# Designing a minibinder against sporulation protein YabP

The target is sporulation protein YabP from Clostridiales bacterium.

Target sequence: MEKIIKEDNQNKNTIESILLNNRKYLKLEGIVEVISTSDTTIYLRLKDTSLCITGEKINIVKLDINSGILEAEGKFSLIKFGKSGNFFKRLFK

Starting binder sequence: SAGIISILAIYARQIQPGGNELEKVRELLRELIRRLDDEREARRLRREIERAESLRDIARELKDYIRRAVEAGKVPPTNNVRAALALN

Structure prediction before any mutation:
């Protein structure tokens, strides 16, 4: 039997998706890391960028980093891709 | 920081006993604990996580750490924190 597992080569970071129902239920797929959370924000990392989600009364009801899934409830108002720090190379240091 | 403690609270609610997940959970928590800025309490939690023999023990130690952090004012009682502390 061949030892080559082609699915693994294809599926390391398969699909990023965002599902937002009525701005009250959020499901994310393809997340790599959760950076921090609060009642008003979720900061997280995707494969090539970051994601900031802002709202009120945010409650994360499922987090499975092995499958890259996050589910949350709340009143969501903003979904922003990319770091504020995309310009961190612009800063003199 | 308060954000890392909130992530710990999410994991405290989700930890399930069984399987070989103990070492995966331990490795994840090791990384999160390294990012905490409360050196004394973080070291205490690290020791208990390394000594733990079950996921149930880990969940208990996380809950205890989170409770002390709330009492010390290091994290606000967010929804995830409250939910984690409500589970016994």
């Amino acid at each position: 039997m061949e030892k080559i597992i082609k699915e693994d080569n294809q599926n390391k970071n398969t699909i990023e998706s965002i599902l937002l129902n009525n701005r009250k239920y959020l499901k994310l797929e393809g997340i790599v890391e959760v950076i921090s959370t609060s009642d008003t924000t979720i900061y997280l990392r995707l494969k090539d960028t970051s994601l900031c989600i802002t709202g009120e009364k945010i409650n994360i009801v499922k987090l499975d980093i092995n499958s890259g899934i996050l589910e949350a409830e709340g009143k969501f108002s903003l979904i922003k891709f990319g770091k504020s720090g995309n310009f961190f190379k612009r800063l003199f240091k | 920081s308060a954000g890392i403690i909130s992530i710990l609270a999410i994991y405290a609610r989700q930890i399930q006993p069984g399987g070989n997940e103990l070492e995966k959970v331990r490795e994840l928590l090791r990384e999160l604990i390294r990012r905490l800025d409360d050196e004394r309490e973080a070291r205490r939690l690290r020791r208990e996580i390394e000594r733990a023999e079950s996921l149930r023990d880990i969940a208990r130690e996380l809950k205890d750490y989170i409770r002390r952090a709330v009492e010390a004012g290091k994290v606000p009682p967010t929804n995830n924190v409250r939910a984690a502390l409500a589970l016994n």

All structures and binding changes described here are computed predictions, not experimental observations.

## Binder helix 1 and the approach to helix 5

Q: What does I7V/R35Y do to the starting binder, which has no reliably modelled position on the target and so no assignable contacts?

A: Predicted affinity is lower. Trimming a side chain in helix 1 and removing a charge in helix 2 leaves the placement uncertain, so contacts cannot explain the loss.

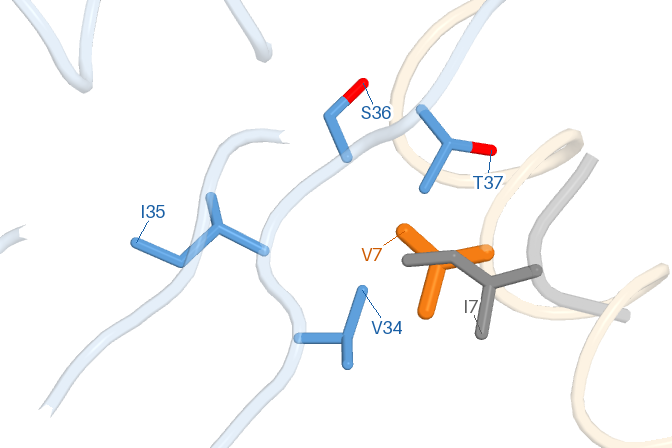
Binder mutation I7V, with the old side chain gray and the new one orange, beside target Val34 to Thr37 in blue. Here and below, any dashes link polar atoms that lie close in one sampled model; the text goes by what most predictions agree on, which may be fewer bonds.

Q: How does the starting binder respond to S6H/I7H/T78N/N79M, spanning helix 1, a loop and helix 5?

A: It shows a predicted loss. No dependable binding arrangement emerges, and no single mutation can be blamed.

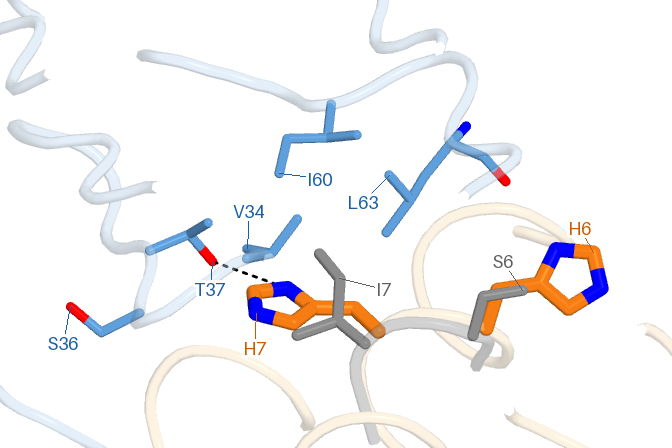
S6H/I7H near target Val34, Ser36, Thr37, Ile60 and Leu63, with the old binder overlaid on the new pose.

Q: What about I10T/T78I, which makes helix 1 more polar and the loop more hydrophobic?

A: Predicted affinity falls below that of the start. Where the binder sits is still unclear, as is the cause.

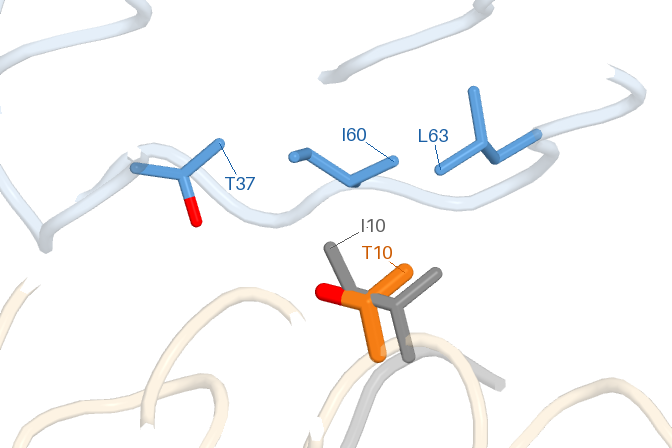
I10T beside target Thr37, Ile60 and Leu63.

Q: I10V/N79Q shortens a helix 1 side chain and lengthens a helix 5 amide, neither with known contacts. What follows?

A: Predicted affinity is about unchanged, and the starting binder remains the current lead. Contacts do emerge: binder Val10 rests against target Ile60 and Leu63, while binder Gln79 meets target Asn59 and hydrogen-bonds through its own backbone to target Asp39. A plausible interface alone does not ensure a predicted gain.

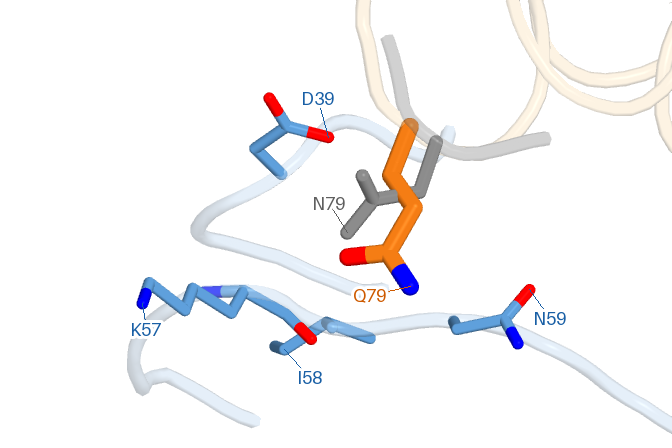
N79Q among target Asp39, Lys57, Ile58 and Asn59.

## Binder helices 1, 2 and 5

Q: What happens when the starting binder takes G3A/I10Q/R35I/N80P across these helices?

A: The result is a predicted loss, with no trustworthy placement. Proline may disturb helix 5, but its effect is not isolated.

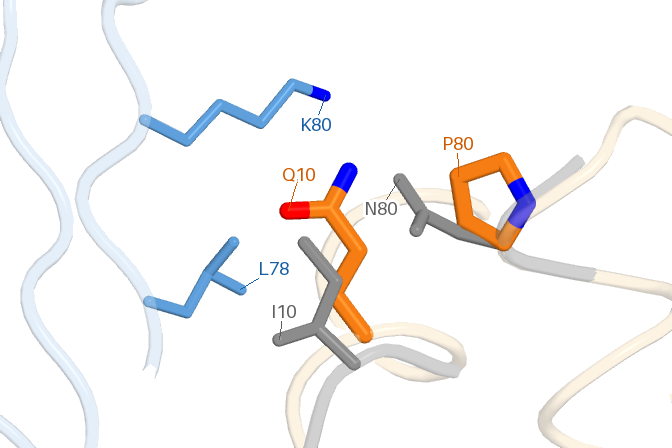
I10Q/N80P near target Leu78 and Lys80, with the old binder overlaid on the new pose.

Q: How does I7W/I10Y/Q14I/N80F, which adds aromatic bulk to helices 1 and 5, compare with the start?

A: Its predicted affinity is lower. The larger side chains produce no well-defined complex from which to infer a reason.

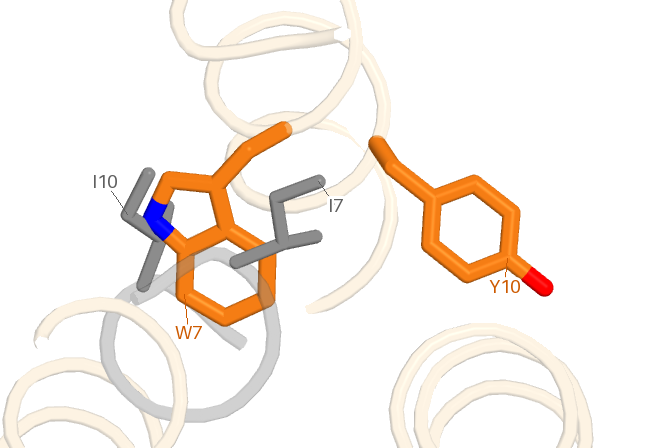
I7W/I10Y, with the old binder overlaid on the new pose and no target residue near enough to draw.

Q: What does the starting binder make of I7M/R35H, a flexible side chain in helix 1 and an imidazole in helix 2?

A: This design brings a predicted loss. Its position stays unresolved, leaving the result unexplained.

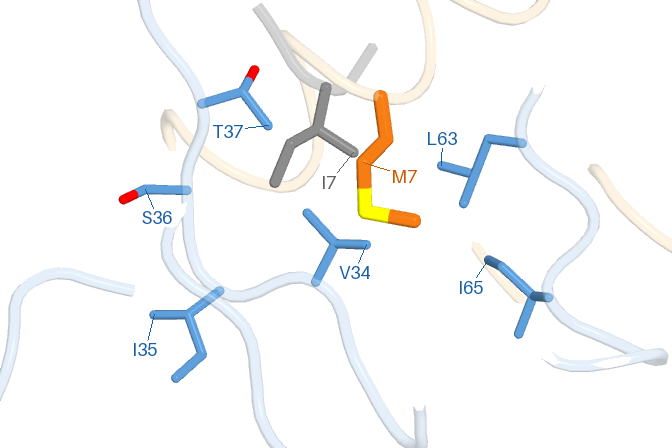
I7M beside target Val34 to Thr37, Leu63 and Ile65.

Q: What does S6N/A83R do, placing an amide in helix 1 and a long cationic side chain in helix 5 of the starting binder?

A: It gives a large predicted gain and becomes the current lead, carrying both mutations forward. Binder Asn6 lies against target Thr37 and hydrogen-bonds to it, while binder Arg83 leans on target Asn59. The longer side chains may reach partners that serine and alanine cannot, though their shares of the gain are unknown.

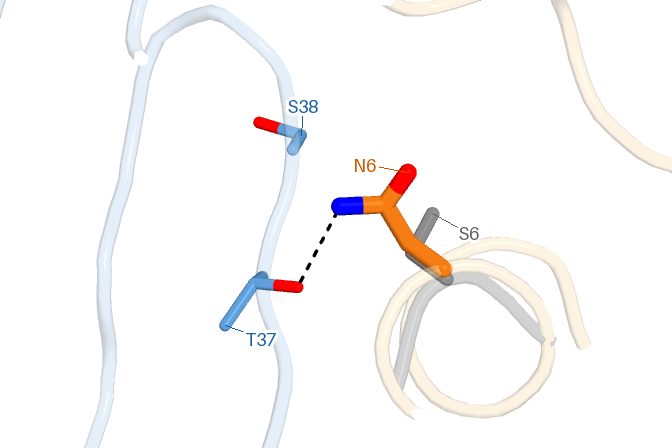
S6N beside target Thr37 and Ser38.

## Around target Leu63 and Asp39

Q: In the current lead, binder Tyr11 contacts target Leu63, and binder Thr78 contacts target Asp39. What does Y11F/T78K do?

A: Predicted affinity is much lower, and the binder can no longer be placed reliably. The tyrosine hydroxyl may matter, or lysine may fit the loop poorly despite the opposite charge nearby.

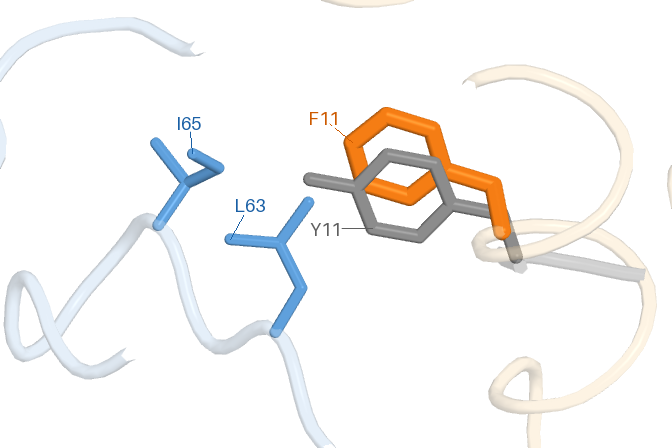
Y11F beside target Leu63 and Ile65.

Q: Binder Asn79 touches target Asn59, hydrogen-bonds to the target Lys57 backbone, and bonds through its own backbone to target Asp39. Binder Glu39 (helix 3), Asp57 and Ala59 (helix 4) lack lasting target contacts. How does E39R/D57E/A59K/N79Q fare?

A: Predicted affinity is higher, and this design becomes the current lead with all four mutations. Binder Gln79 keeps the bond to target Asp39, gives up the one to Lys57, and lies along target Lys57, Ile58 and Asn59. The other new residues still make no persistent contact.

Broader packing by glutamine may help, but so may the added positive charge elsewhere. N79Q brings no predicted gain in the earlier pairing with I10V, so it cannot simply take the credit.

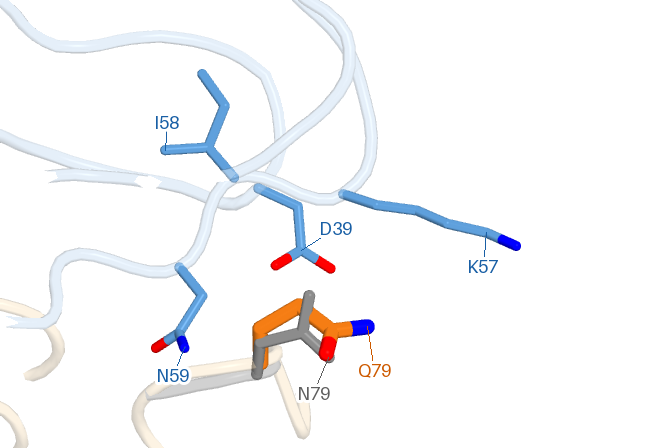
N79Q with target Asp39 and Lys57 to Asn59.

## The target strand from Glu33 to Ser38

Q: Binder Ala2 grazes target Thr37, and binder Arg35 hydrogen-bonds to the target Ile35 backbone. What is the effect of A2S/R35H?

A: A large predicted loss follows. Binder Ser2 keeps the faint contact, but His35 has no stable hold on the target. Histidine is probably too short to replace arginine's hydrogen bond, although A2S may also contribute.

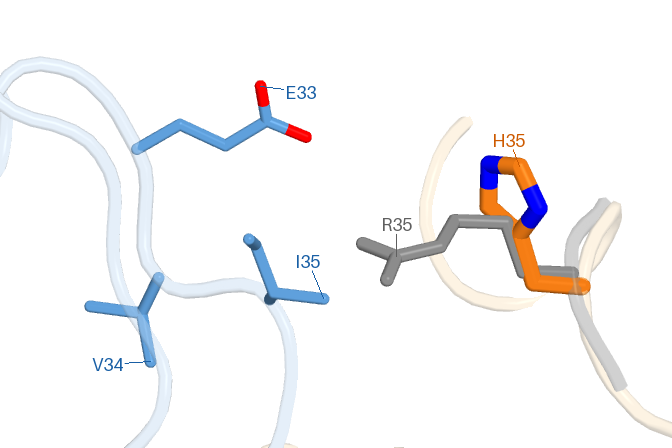
R35H near target Glu33, Val34 and Ile35.

Q: Binder Gly3 brushes target Ser36 and Thr37, and binder Arg83 rests on target Asn59. What comes of G3S/R83E?

A: Predicted affinity drops sharply. Binder Ser3 gains packing with target Ser36 and a hydrogen bond to the Thr37 backbone, but binder Glu83 hardly reaches target Asn59. Elsewhere, binder Ile10 loses target Leu63, and binder Arg35 loses its bond to target Ile35. This suggests a shift of the binder that costs more than the new bond supplies.

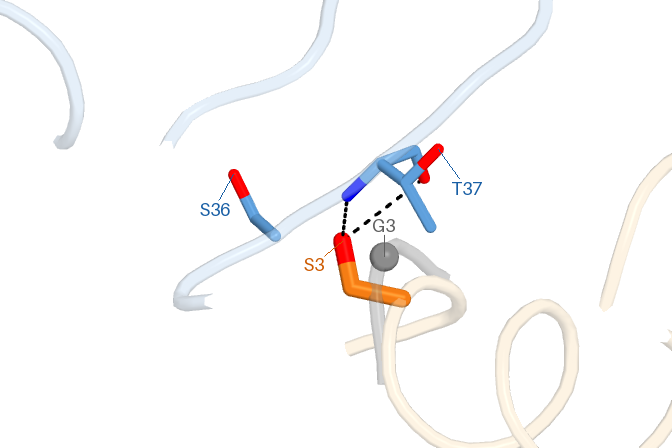
G3S beside target Ser36 and Thr37.

Q: Binder Asn6 and Arg35 bond to target Thr37 and Ile35 respectively, and binder Ile7 covers target Val34 and Ser36. Binder Asn80 hydrogen-bonds to target Asn59 and the Ile60 backbone, also packing against Ile60. What does N6T/I7L/R35A/N80V do?

A: It causes a large predicted loss and leaves the binding arrangement uncertain. Alanine and valine cannot form side-chain hydrogen bonds, so several polar anchors probably disappear together.

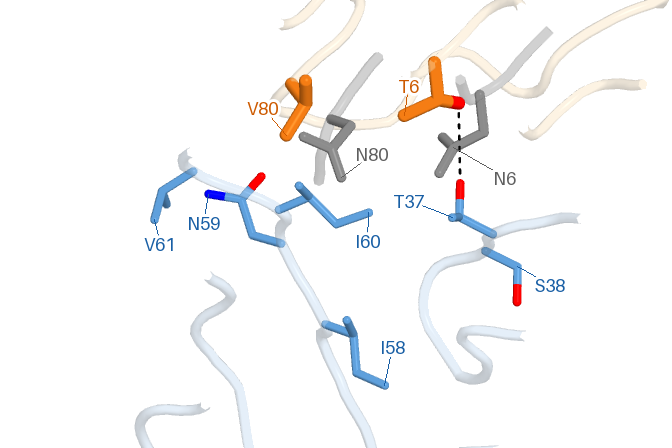
N6T/N80V with target Thr37, Ser38 and Ile58 to Val61.

Q: What about N6S/I7M, confined to the binder residues that meet target Thr37, Val34 and Ser36?

A: Predicted affinity is far lower, with no dependable placement. Returning to serine while keeping binder Arg83 fits a role for Asn6 in the earlier gain, but methionine may also pack less well than branched isoleucine.

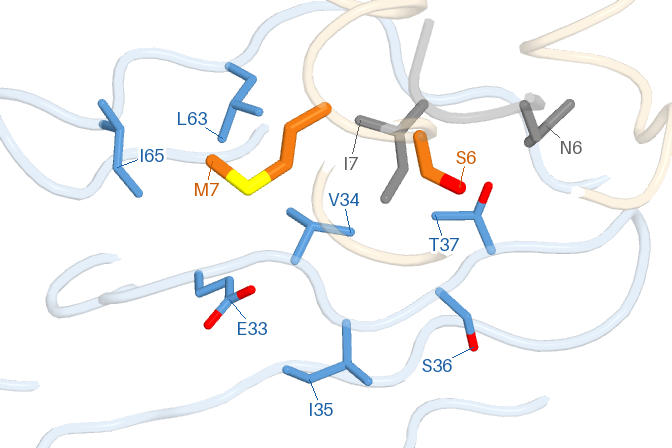
N6S/I7M near target Glu33 to Thr37, Leu63 and Ile65.

Q: G3A/N6A/I49V/N80S replaces the binder's lightly contacting Gly3, its hydrogen-bonding Asn6 and Asn80, and Ile49 in helix 3, which has no regular target partner. What results?

A: The predicted loss is large, and the complex becomes poorly defined. Removing the amides plausibly weakens the hold on target Thr37, Asn59 and Ile60, though no mutation is tested alone.

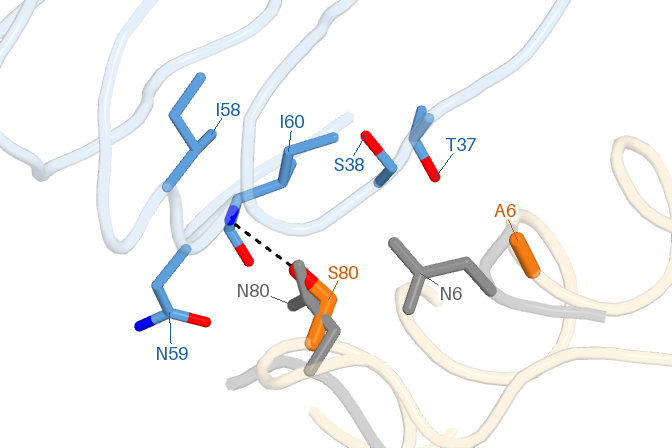
N6A/N80S with target Thr37, Ser38 and Ile58 to Ile60.

## The target segment from Lys57 to Leu63

Q: Binder Ile4 skims target Ile35, while binder Gln14 lies against target Lys62 and Leu63 and hydrogen-bonds to the Leu63 backbone. How does I4K/Q14H fare?

A: It has much lower predicted affinity and no reliable position. Histidine may miss the backbone bond that glutamine reaches, or lysine may be unwelcome at a formerly hydrophobic site.

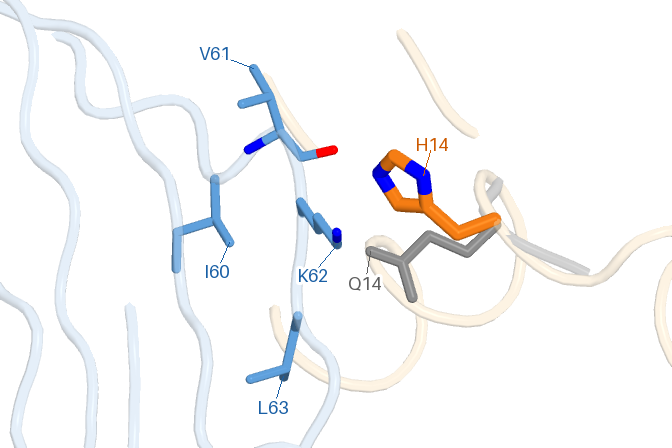
Q14H beside target Ile60 to Leu63, with the variant overlaid on the earlier design's pose.

Q: Binder Ile10 nestles against target Ile60 and Leu63, and binder Arg83 against target Asn59. What does I10P/R83Q do?

A: There is a large predicted loss, and the placement becomes doubtful. Proline lacks the backbone NH used in helical hydrogen bonding and probably distorts helix 1. Losing the arginine may add to the cost.

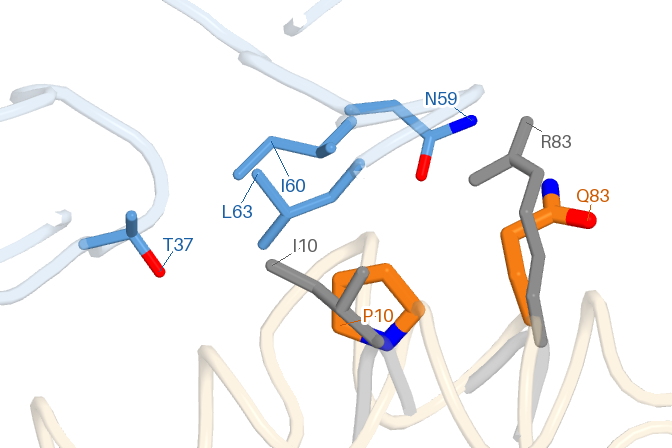
I10P/R83Q near target Thr37, Asn59, Ile60 and Leu63.

Q: Binder Gln79 engages target Asp39 and Lys57 to Asn59, and binder Asn80 bonds to target Asn59 and Ile60. What follows from Q79I/N80Y?

A: Predicted affinity is far below that of the current lead. Binder Ile79 only grazes target Ile58 and Asn59. Binder Tyr80 bonds to the target Ile58 and Ile60 backbones and rests on Asn59 and Ile60, but lacks the hydrogen bond to Asn59.

The binder also loses the Asn6 bond to target Thr37, Gln14 packing with target Leu63, and Thr78 packing with target Asp39. Accommodating the new side chains may therefore displace other parts of the interface.

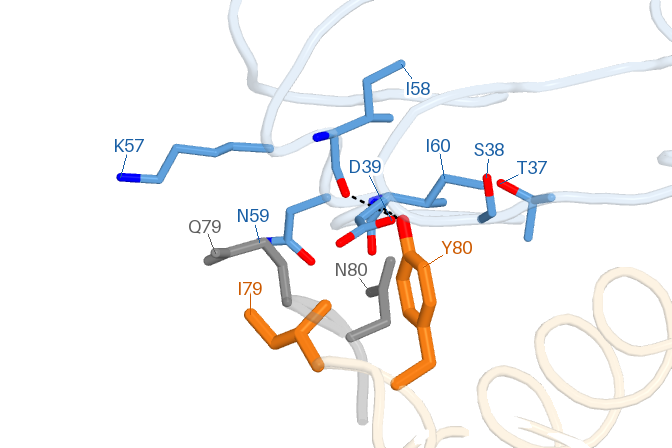
Q79I/N80Y with target Thr37 to Asp39 and Lys57 to Ile60.

## The whole interface

The best design overall carries S6N/E39R/D57E/A59K/N79Q/A83R, with a large predicted gain over the start and a confidently modelled interface.

Final binder sequence: SAGIINILAIYARQIQPGGNELEKVRELLRELIRRLDDRREARRLRREIERAESLREIKRELKDYIRRAVEAGKVPPTQNVRRALALN

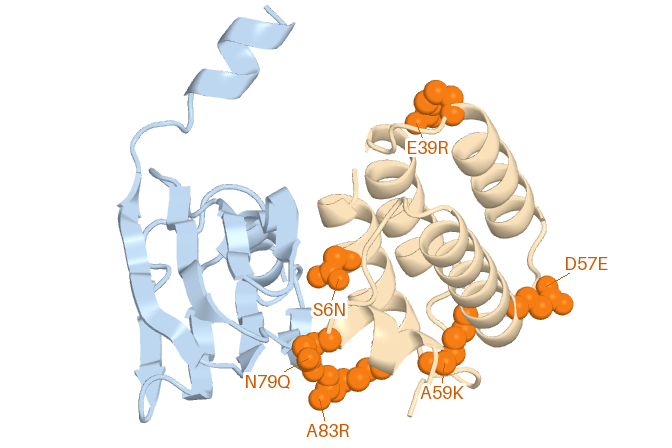
The final complex, with the target pale blue, the binder pale orange and side chains that differ from the start as orange spheres.

The predictions favor a binder that spans target Val34 to Asp39 and Lys57 to Leu63, combining compact packing with hydrogen bonds, often to the target backbone. In binder helix 1, this means an amide at position 6 for target Thr37, isoleucine at 7 for target Val34 and Ser36, isoleucine at 10 for target Ile60 and Leu63, and tyrosine at 11 for target Leu63. The binder's long polar Arg13, Gln14 and Arg35 reach the target backbone at Val61, Leu63 and Ile35 respectively, although Arg13 is never varied.

Around helix 5, the predictions favor binder Thr78 against target Asp39, with amides at binder positions 79 and 80 and arginine at 83 gathered around target Asn59.

They disfavor designs that put proline in these helices, remove the polar anchors, reverse the charge at binder position 83 or add aromatic bulk at 80. These lessons are inferred from combined mutations, but they suggest judging each new contact by what the rest of the interface gives up for it.